# Mutating a minibinder against a Petrotogaceae phosphoesterase

The surface that this 66-residue minibinder covers on its target, a phosphoesterase from Petrotogaceae, is an exposed β-strand with neighbouring loops and a helix. In the starting design, the binder's fifth strand pairs with that strand through backbone hydrogen bonds. All structures and outcomes here are computed predictions rather than measurements, and real binding may differ.

Target sequence: MKLAIISDTHGSLFYFEKAYKYLKEADRVIHLGDYLYHGPRNPLPEGYNPMELSKKLNEFKRKTFITGNCDSQIDMKLLNIPEPVPYAVESYGSFNFFFTHGWNPTIEDAENLAKKYKCQFLIHGHTHIPKFEEKEDITIINPGSVSLPKNNTPHSILIVEINDSIKFEFIDIIKDEKYELK

Starting binder: RIEIDIPLPEDDDEYIPTYIKIIIDEDDGTYIIIYFFNKDGKLLVRIYIDPDGNVSLQVVYPPPLN

In silico complex, binder last:
Amino acid sequence: MKLAIISDTHGSLFYFEKAYKYLKEADRVIHLGDYLYHGPRNPLPEGYNPMELSKKLNEFKRKTFITGNCDSQIDMKLLNIPEPVPYAVESYGSFNFFFTHGWNPTIEDAENLAKKYKCQFLIHGHTHIPKFEEKEDITIINPGSVSLPKNNTPHSILIVEINDSIKFEFIDIIKDEKYELK
Amino acid sequence: RIEIDIPLPEDDDEYIPTYIKIIIDEDDGTYIIIYFFNKDGKLLVRIYIDPDGNVSLQVVYPPPLN
């Protein structure tokens, strides 16, 4: 089982297309929100083309699309998302995952919810900064941003391979290679 | 495709479902989608079960946090 987990694409077709080869090889695509709108606090990303990005995102059948703070009703209509999805709980093998954006619920509230759902992994976006934080009861992970990375981090996605065990790989989509979080 | 509608006991609590709709779609393997609605027809939770048996519980209208 292979998951491709992305976040914070903010309307960039250019950067999304660099990630696309990893997404099409995955069994399921998880998008953690902020799909099409650049947001008032962000510059326009390279290759900003929300309409064409929405068409590409709509090609995926096996997917989980979480709603972020920049996702309007119009954006959701373009993505064929009839209702907002603040979070989802998913099971793969013996592992339970809590997926959210990180704005509402906040990361702190999401951690408490994830424990109630007996999740080992909380995976969120919003900050645009890759993270892998192992805590006593839960591991908190952020794939980073495909399009608008912050703090000089890579344009990033997360690949999760689940068999008898679980493996997390962060991918720099510009250099087209795995990378280690510093 | 198969559609099944299941009424549940009435409840005035907006976070308790009173109606379930089940969609079984067999076009590309068997997908099962389960919708939970409150008394006002508001979608509370959606469950996807894919052909491999993977489950996605998507919470649309959660109760307030404690």

Each round mutates the best design so far and is compared with it.

## Round 1: p.Leu65Tyr

Leu65, in the binder's C-terminal loop, rests against the target's helix residues Asp109 and Leu113. With tyrosine, predicted binding is improved, and the mutation is kept. Tyr65 retains those partners and also reaches target Asn104 and Pro105, probably because its broad ring can span helix and loop.

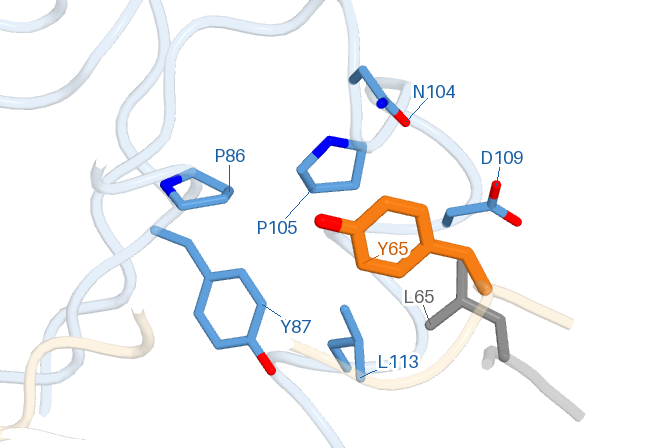
The p.Leu65Tyr site, with the old side chain gray, the new one orange, and target Pro86, Tyr87, Asn104, Pro105, Asp109 and Leu113 blue. In every panel, a dashed line is a polar contact in that particular model; a bond that most other predictions lack is treated as absent in the text.

## Round 2: p.Tyr61Asn

The binder's loop residue Tyr61 has no lasting contact with the target. The modelled interface deteriorates with asparagine, so tyrosine stays. Asn61 only grazes target Glu83, and binder Tyr31 loses its hydrogen bond to target Arg62, suggesting an indirect cost.

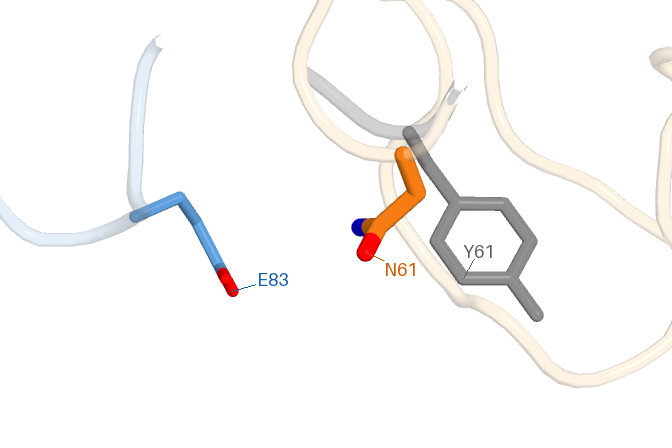
Mutation p.Tyr61Asn beside target Glu83.

## Round 3: p.Asn54Leu

Asn54, on the binder's fifth strand, lies against target Tyr92. Predicted binding is unchanged, and leucine is not adopted. Leu54 touches target Arg28 as well as Tyr92, and binder Asp52 gains a salt bridge to target Arg62. Lost hydrogen bonds, from binder Tyr31 to Arg62 and between the backbones of binder Val55 and target Ser91, may offset these gains.

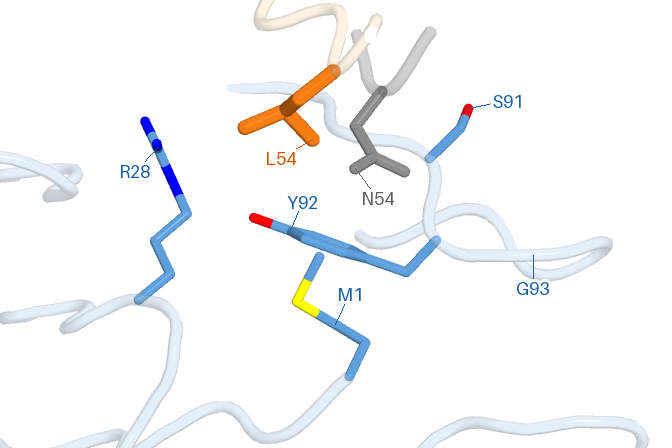
Mutation p.Asn54Leu with target Met1, Arg28, Ser91, Tyr92 and Gly93.

## Round 4: p.Pro62Ala

The binder's loop residue Pro62 sits against target Pro86. Alanine is expected to reduce affinity and is discarded. Ala62 loses touch with the target, although binder Leu43 now meets target Glu83, and binder Pro51 and Asp52 engage target Arg62. Proline's ring probably supplies both a snug fit and a stiffer loop.

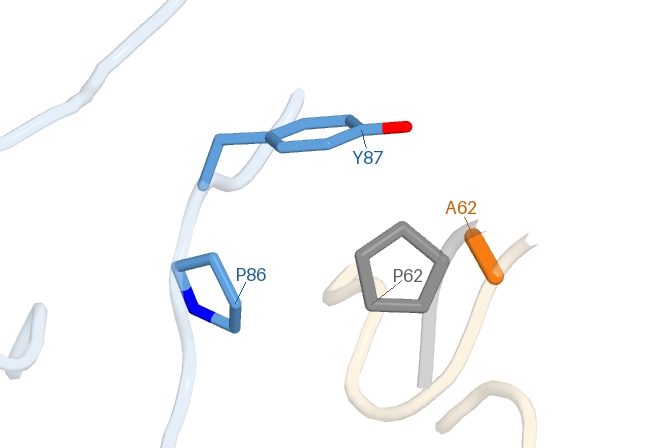
Mutation p.Pro62Ala near target Pro86 and Tyr87.

## Round 5: p.Tyr48Glu

Tyr48, on the binder's fourth strand, has no consistent partner on the target. The modelled interaction gets stronger with glutamate, which is carried forward. Glu48 forms a salt bridge with target Arg28, and binder Gln58 settles against target Thr64. Pairing a negative side chain with the positive arginine is the likely benefit.

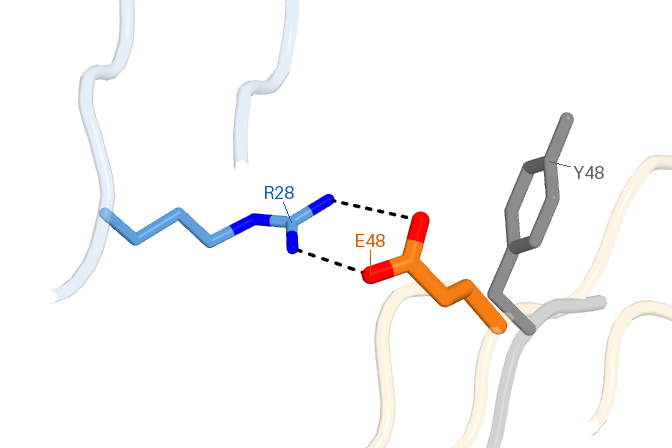
Mutation p.Tyr48Glu with target Arg28.

## Round 6: p.Leu57Ala and p.Val60Ala

Leu57, on the binder's fifth strand, leans on target Val89 and hydrogen-bonds to it through the backbone, while Val60, in the following loop, contacts target Glu83. The modelled interface improves, and both alanines are kept.

Ala57 preserves the backbone bond without the side-chain contact, Ala60 merely brushes target Glu83, Pro84 and Pro86, and binder Leu43 comes to rest on Glu83. Smaller side chains may let the binder seat more comfortably, but neither mutation can be credited alone.

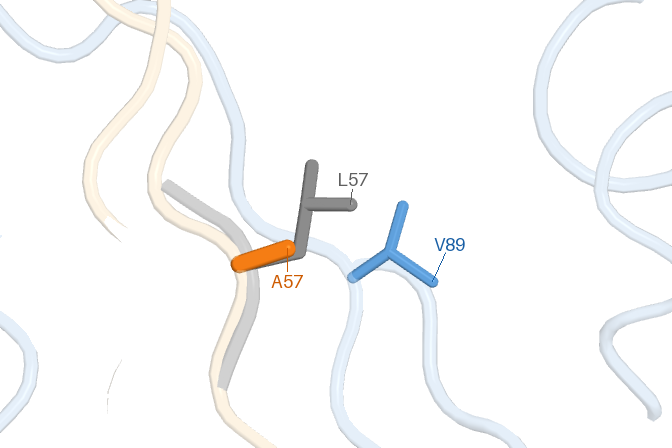
Mutation p.Leu57Ala beside target Val89.

## Round 7: p.Tyr65Gln

Binder Tyr65 now touches target Tyr87, Asn104, Pro105, Asp109 and Leu113. Predicted binding is reduced with glutamine, so tyrosine remains. Gln65 holds on to Leu113 alone, and a new salt bridge from binder Asp27 to target Lys61 does not compensate. A flexible polar chain seems a poor substitute for the ring's flat surface.

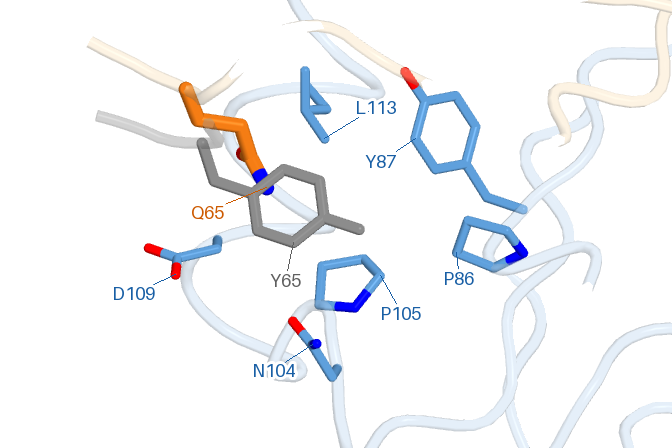
Mutation p.Tyr65Gln among target Pro86, Tyr87, Asn104, Pro105, Asp109 and Leu113.

## Round 8: p.Glu10Asp

Glu10 lies in a binder loop away from the target. Shortening it leaves predicted binding unchanged, and the mutation is set aside. Asp10 has the same charge and is also out of reach, which probably explains the result.

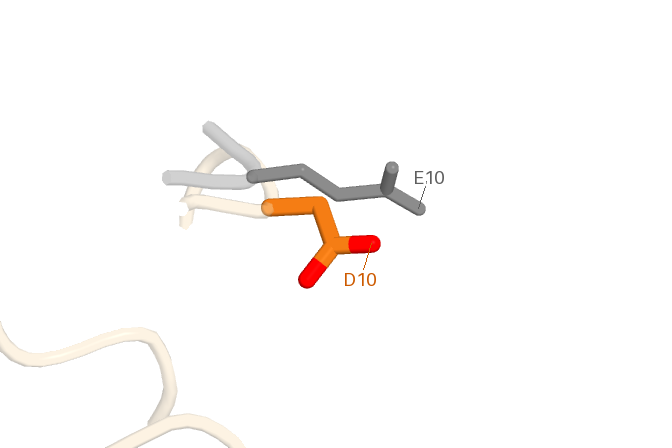
Mutation p.Glu10Asp, with no target residue close enough to draw.

## Round 9: p.Glu10Asp and p.Tyr61Asn

Neither of these binder loop residues steadily engages the target. The modelled interaction is about as strong after the paired change, which is not kept. Asp10 remains distant, while Asn61 hydrogen-bonds to target Glu83 and binder Lys42 loses its salt bridge to that residue.

This may be an even trade of polar partners. Asparagine lacks that hydrogen bond in round 2, where predicted binding is reduced, so its effect seems to depend on the surrounding sequence.

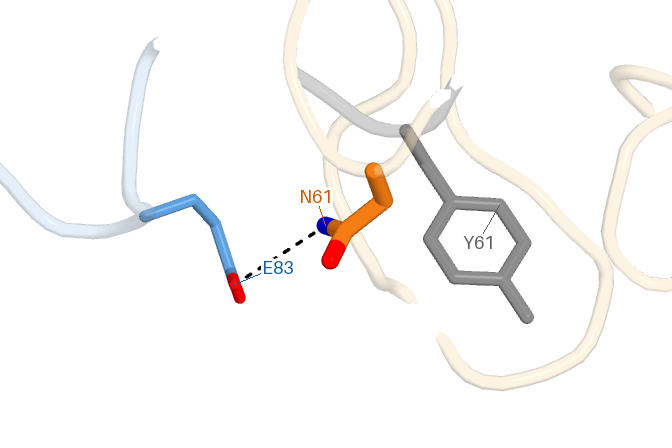
Mutation p.Tyr61Asn near target Glu83.

## Round 10: p.Phe37Tyr

Phe37, on the binder's third strand, is outside the interface. Tyrosine is expected to leave affinity much the same, and phenylalanine stays. The added hydroxyl finds no target partner, presumably because none is near.

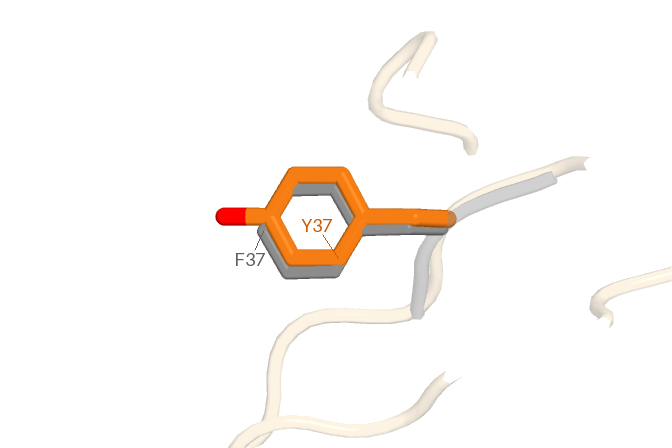
Mutation p.Phe37Tyr, with no target residue in drawing range.

## Round 11: p.Pro62Trp

Binder Pro62 now nestles against target Pro86 and Tyr87. The modelled interface deteriorates sharply with tryptophan, which is rejected. Trp62 only skims Tyr87, binder Tyr65 loses target Asn104, and the salt bridge from binder Lys42 to target Glu83 disappears.

New salt bridges, from binder Asp25 to target Lys61 and Arg62 and from binder Asp27 to Lys61, do not make up for this. Since both a small and a bulky replacement reduce predicted binding, proline's particular shape and rigidity probably matter.

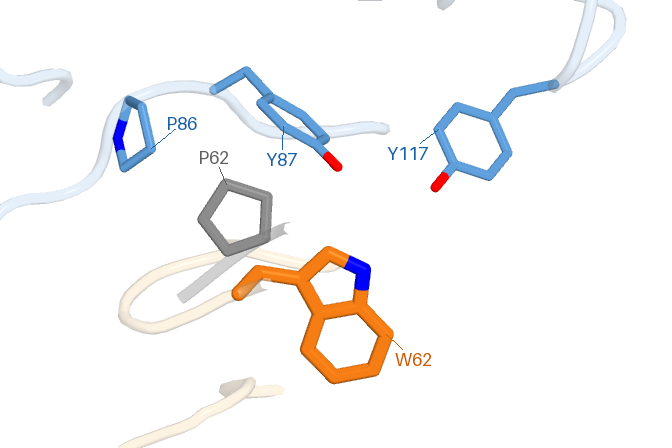
Mutation p.Pro62Trp with target Pro86, Tyr87 and Tyr117.

## Round 12: p.Val59Met

Val59, on the binder's fifth strand, meets target Tyr87 through both side-chain contact and a backbone hydrogen bond. The modelled interaction gets weaker with methionine, so valine is retained. Met59 keeps these interactions and also reaches target Tyr117, so the contacts do not explain the result. Valine's stronger preference for β-strands is one possibility.

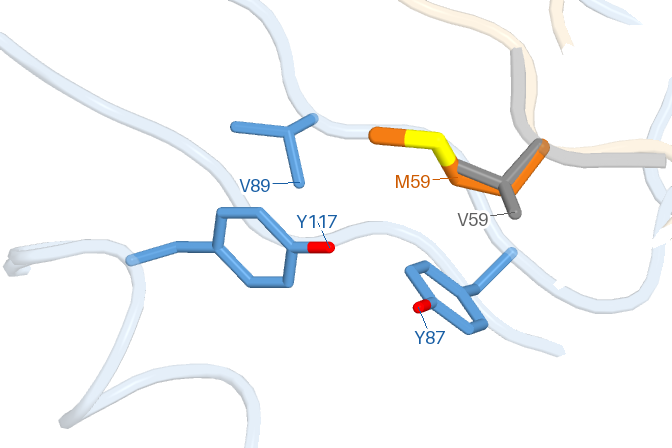
Mutation p.Val59Met beside target Tyr87, Val89 and Tyr117.

## Round 13: p.Phe37Tyr and p.Tyr61Asn

The binder's strand residue Phe37 and loop residue Tyr61 both lack stable target partners. Predicted binding is unchanged, and neither mutation is carried forward. Tyr37 stays clear of the target. As in round 9, Asn61 gains a hydrogen bond to target Glu83 while binder Lys42 loses its salt bridge there, and the effects may cancel.

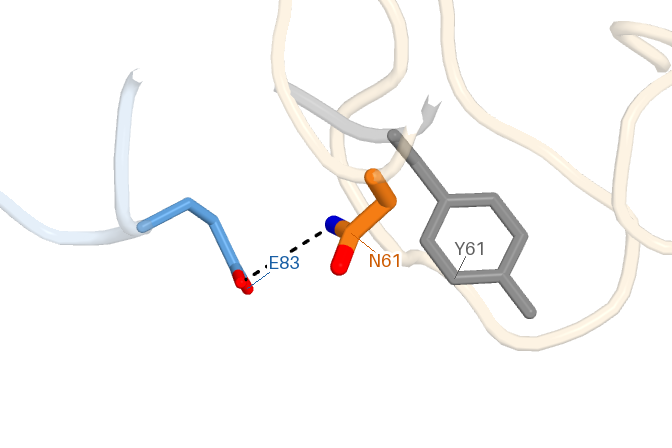
Mutation p.Tyr61Asn alongside target Glu83.

## Round 14: p.Tyr65Asn

Binder Tyr65 covers the target patch formed by Tyr87, Asn104, Pro105, Asp109 and Leu113. Asparagine is expected to reduce affinity and is dropped. Asn65 maintains none of these contacts. Together with the leucine and glutamine results, this suggests that the patch suits a large aromatic side chain.

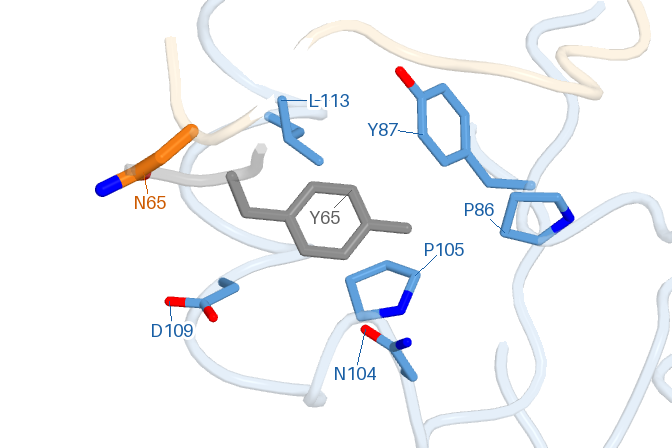
Mutation p.Tyr65Asn among target Pro86, Tyr87, Asn104, Pro105, Asp109 and Leu113.

## Round 15: p.Val55Lys

Val55, on the binder's fifth strand, shares a backbone hydrogen bond with target Ser91. The modelled interface is about as good with lysine, and valine stays. Lys55 makes the same bond, so the position probably tolerates the swap because its contact runs through the main chain.

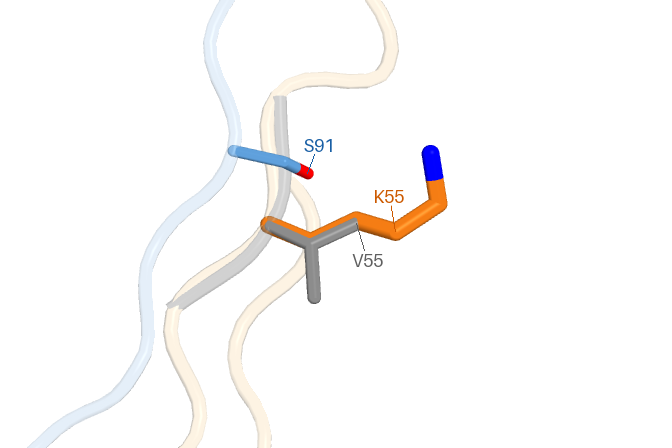
Mutation p.Val55Lys beside target Ser91.

## Round 16: p.Glu10Asp and p.Phe37Tyr

The binder's Glu10, in a loop, and Phe37, in a strand, are both remote from the target. Changing them together leaves predicted binding unchanged, and the pair is not kept. Neither new residue reaches the target, consistent with each mutation's neutral result alone.

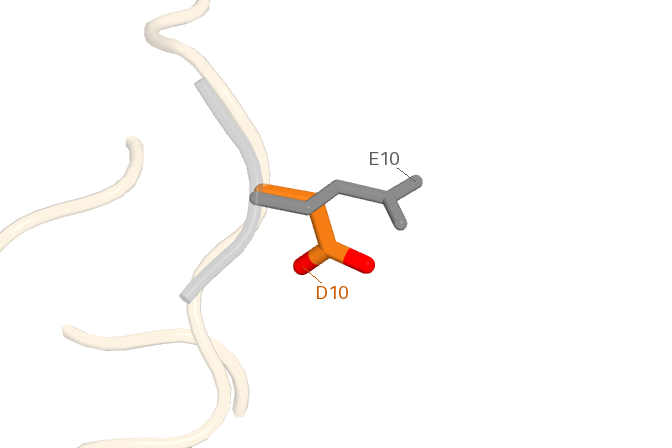
Mutation p.Glu10Asp, with no target residue near enough to show.

## The resulting design

The best design overall comes from round 6 and carries p.Tyr48Glu, p.Leu57Ala, p.Val60Ala and p.Leu65Tyr. Its predicted binding is greatly improved over the start, and its interface is modelled with confidence.

Final binder: RIEIDIPLPEDDDEYIPTYIKIIIDEDDGTYIIIYFFNKDGKLLVRIEIDPDGNVSAQVAYPPPYN

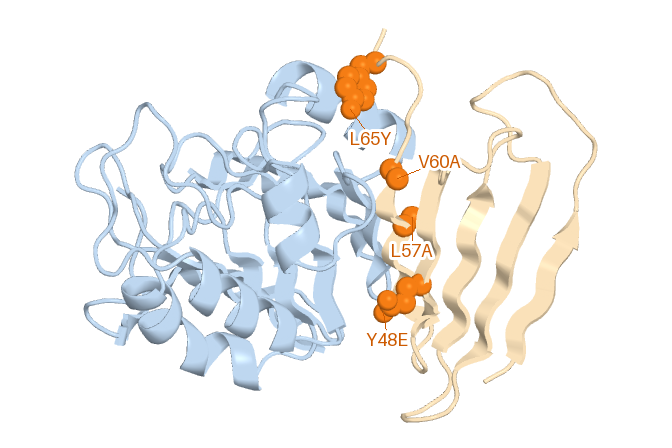
The whole final complex, with the target pale blue, the binder pale orange, and side chains that differ from the start as orange spheres.

## What this target wants from a binder

The predictions favor a paired strand, with binder Val55, Ala57 and Val59 bonded through the backbone to target Ser91, Val89 and Tyr87. Position 55 tolerates lysine, position 59 prefers valine to methionine, and alanines at 57 and 60 are favored as a pair. Beyond the strand, the models favor a rigid proline at 62 against target Pro86 and Tyr87, a broad tyrosine ring at 65 between the target's loop and helix, and an acidic residue at 48 facing target Arg28.

Other modelled contacts are untested by mutation: binder Tyr31 with target Arg62, binder Lys42 and Leu43 with target Glu83, and binder Asn54, Ser56 and Gln58 with target Tyr92, Glu90 and Thr64, respectively.

The predictions argue against alanine or tryptophan at binder position 62 and smaller polar side chains at 65. Asparagine at 61 is neutral at best, and conservative changes at the distant positions 10 and 37 offer no predicted gain. Extra salt bridges elsewhere are not expected to make up for losing the fit of Pro62 or Tyr65.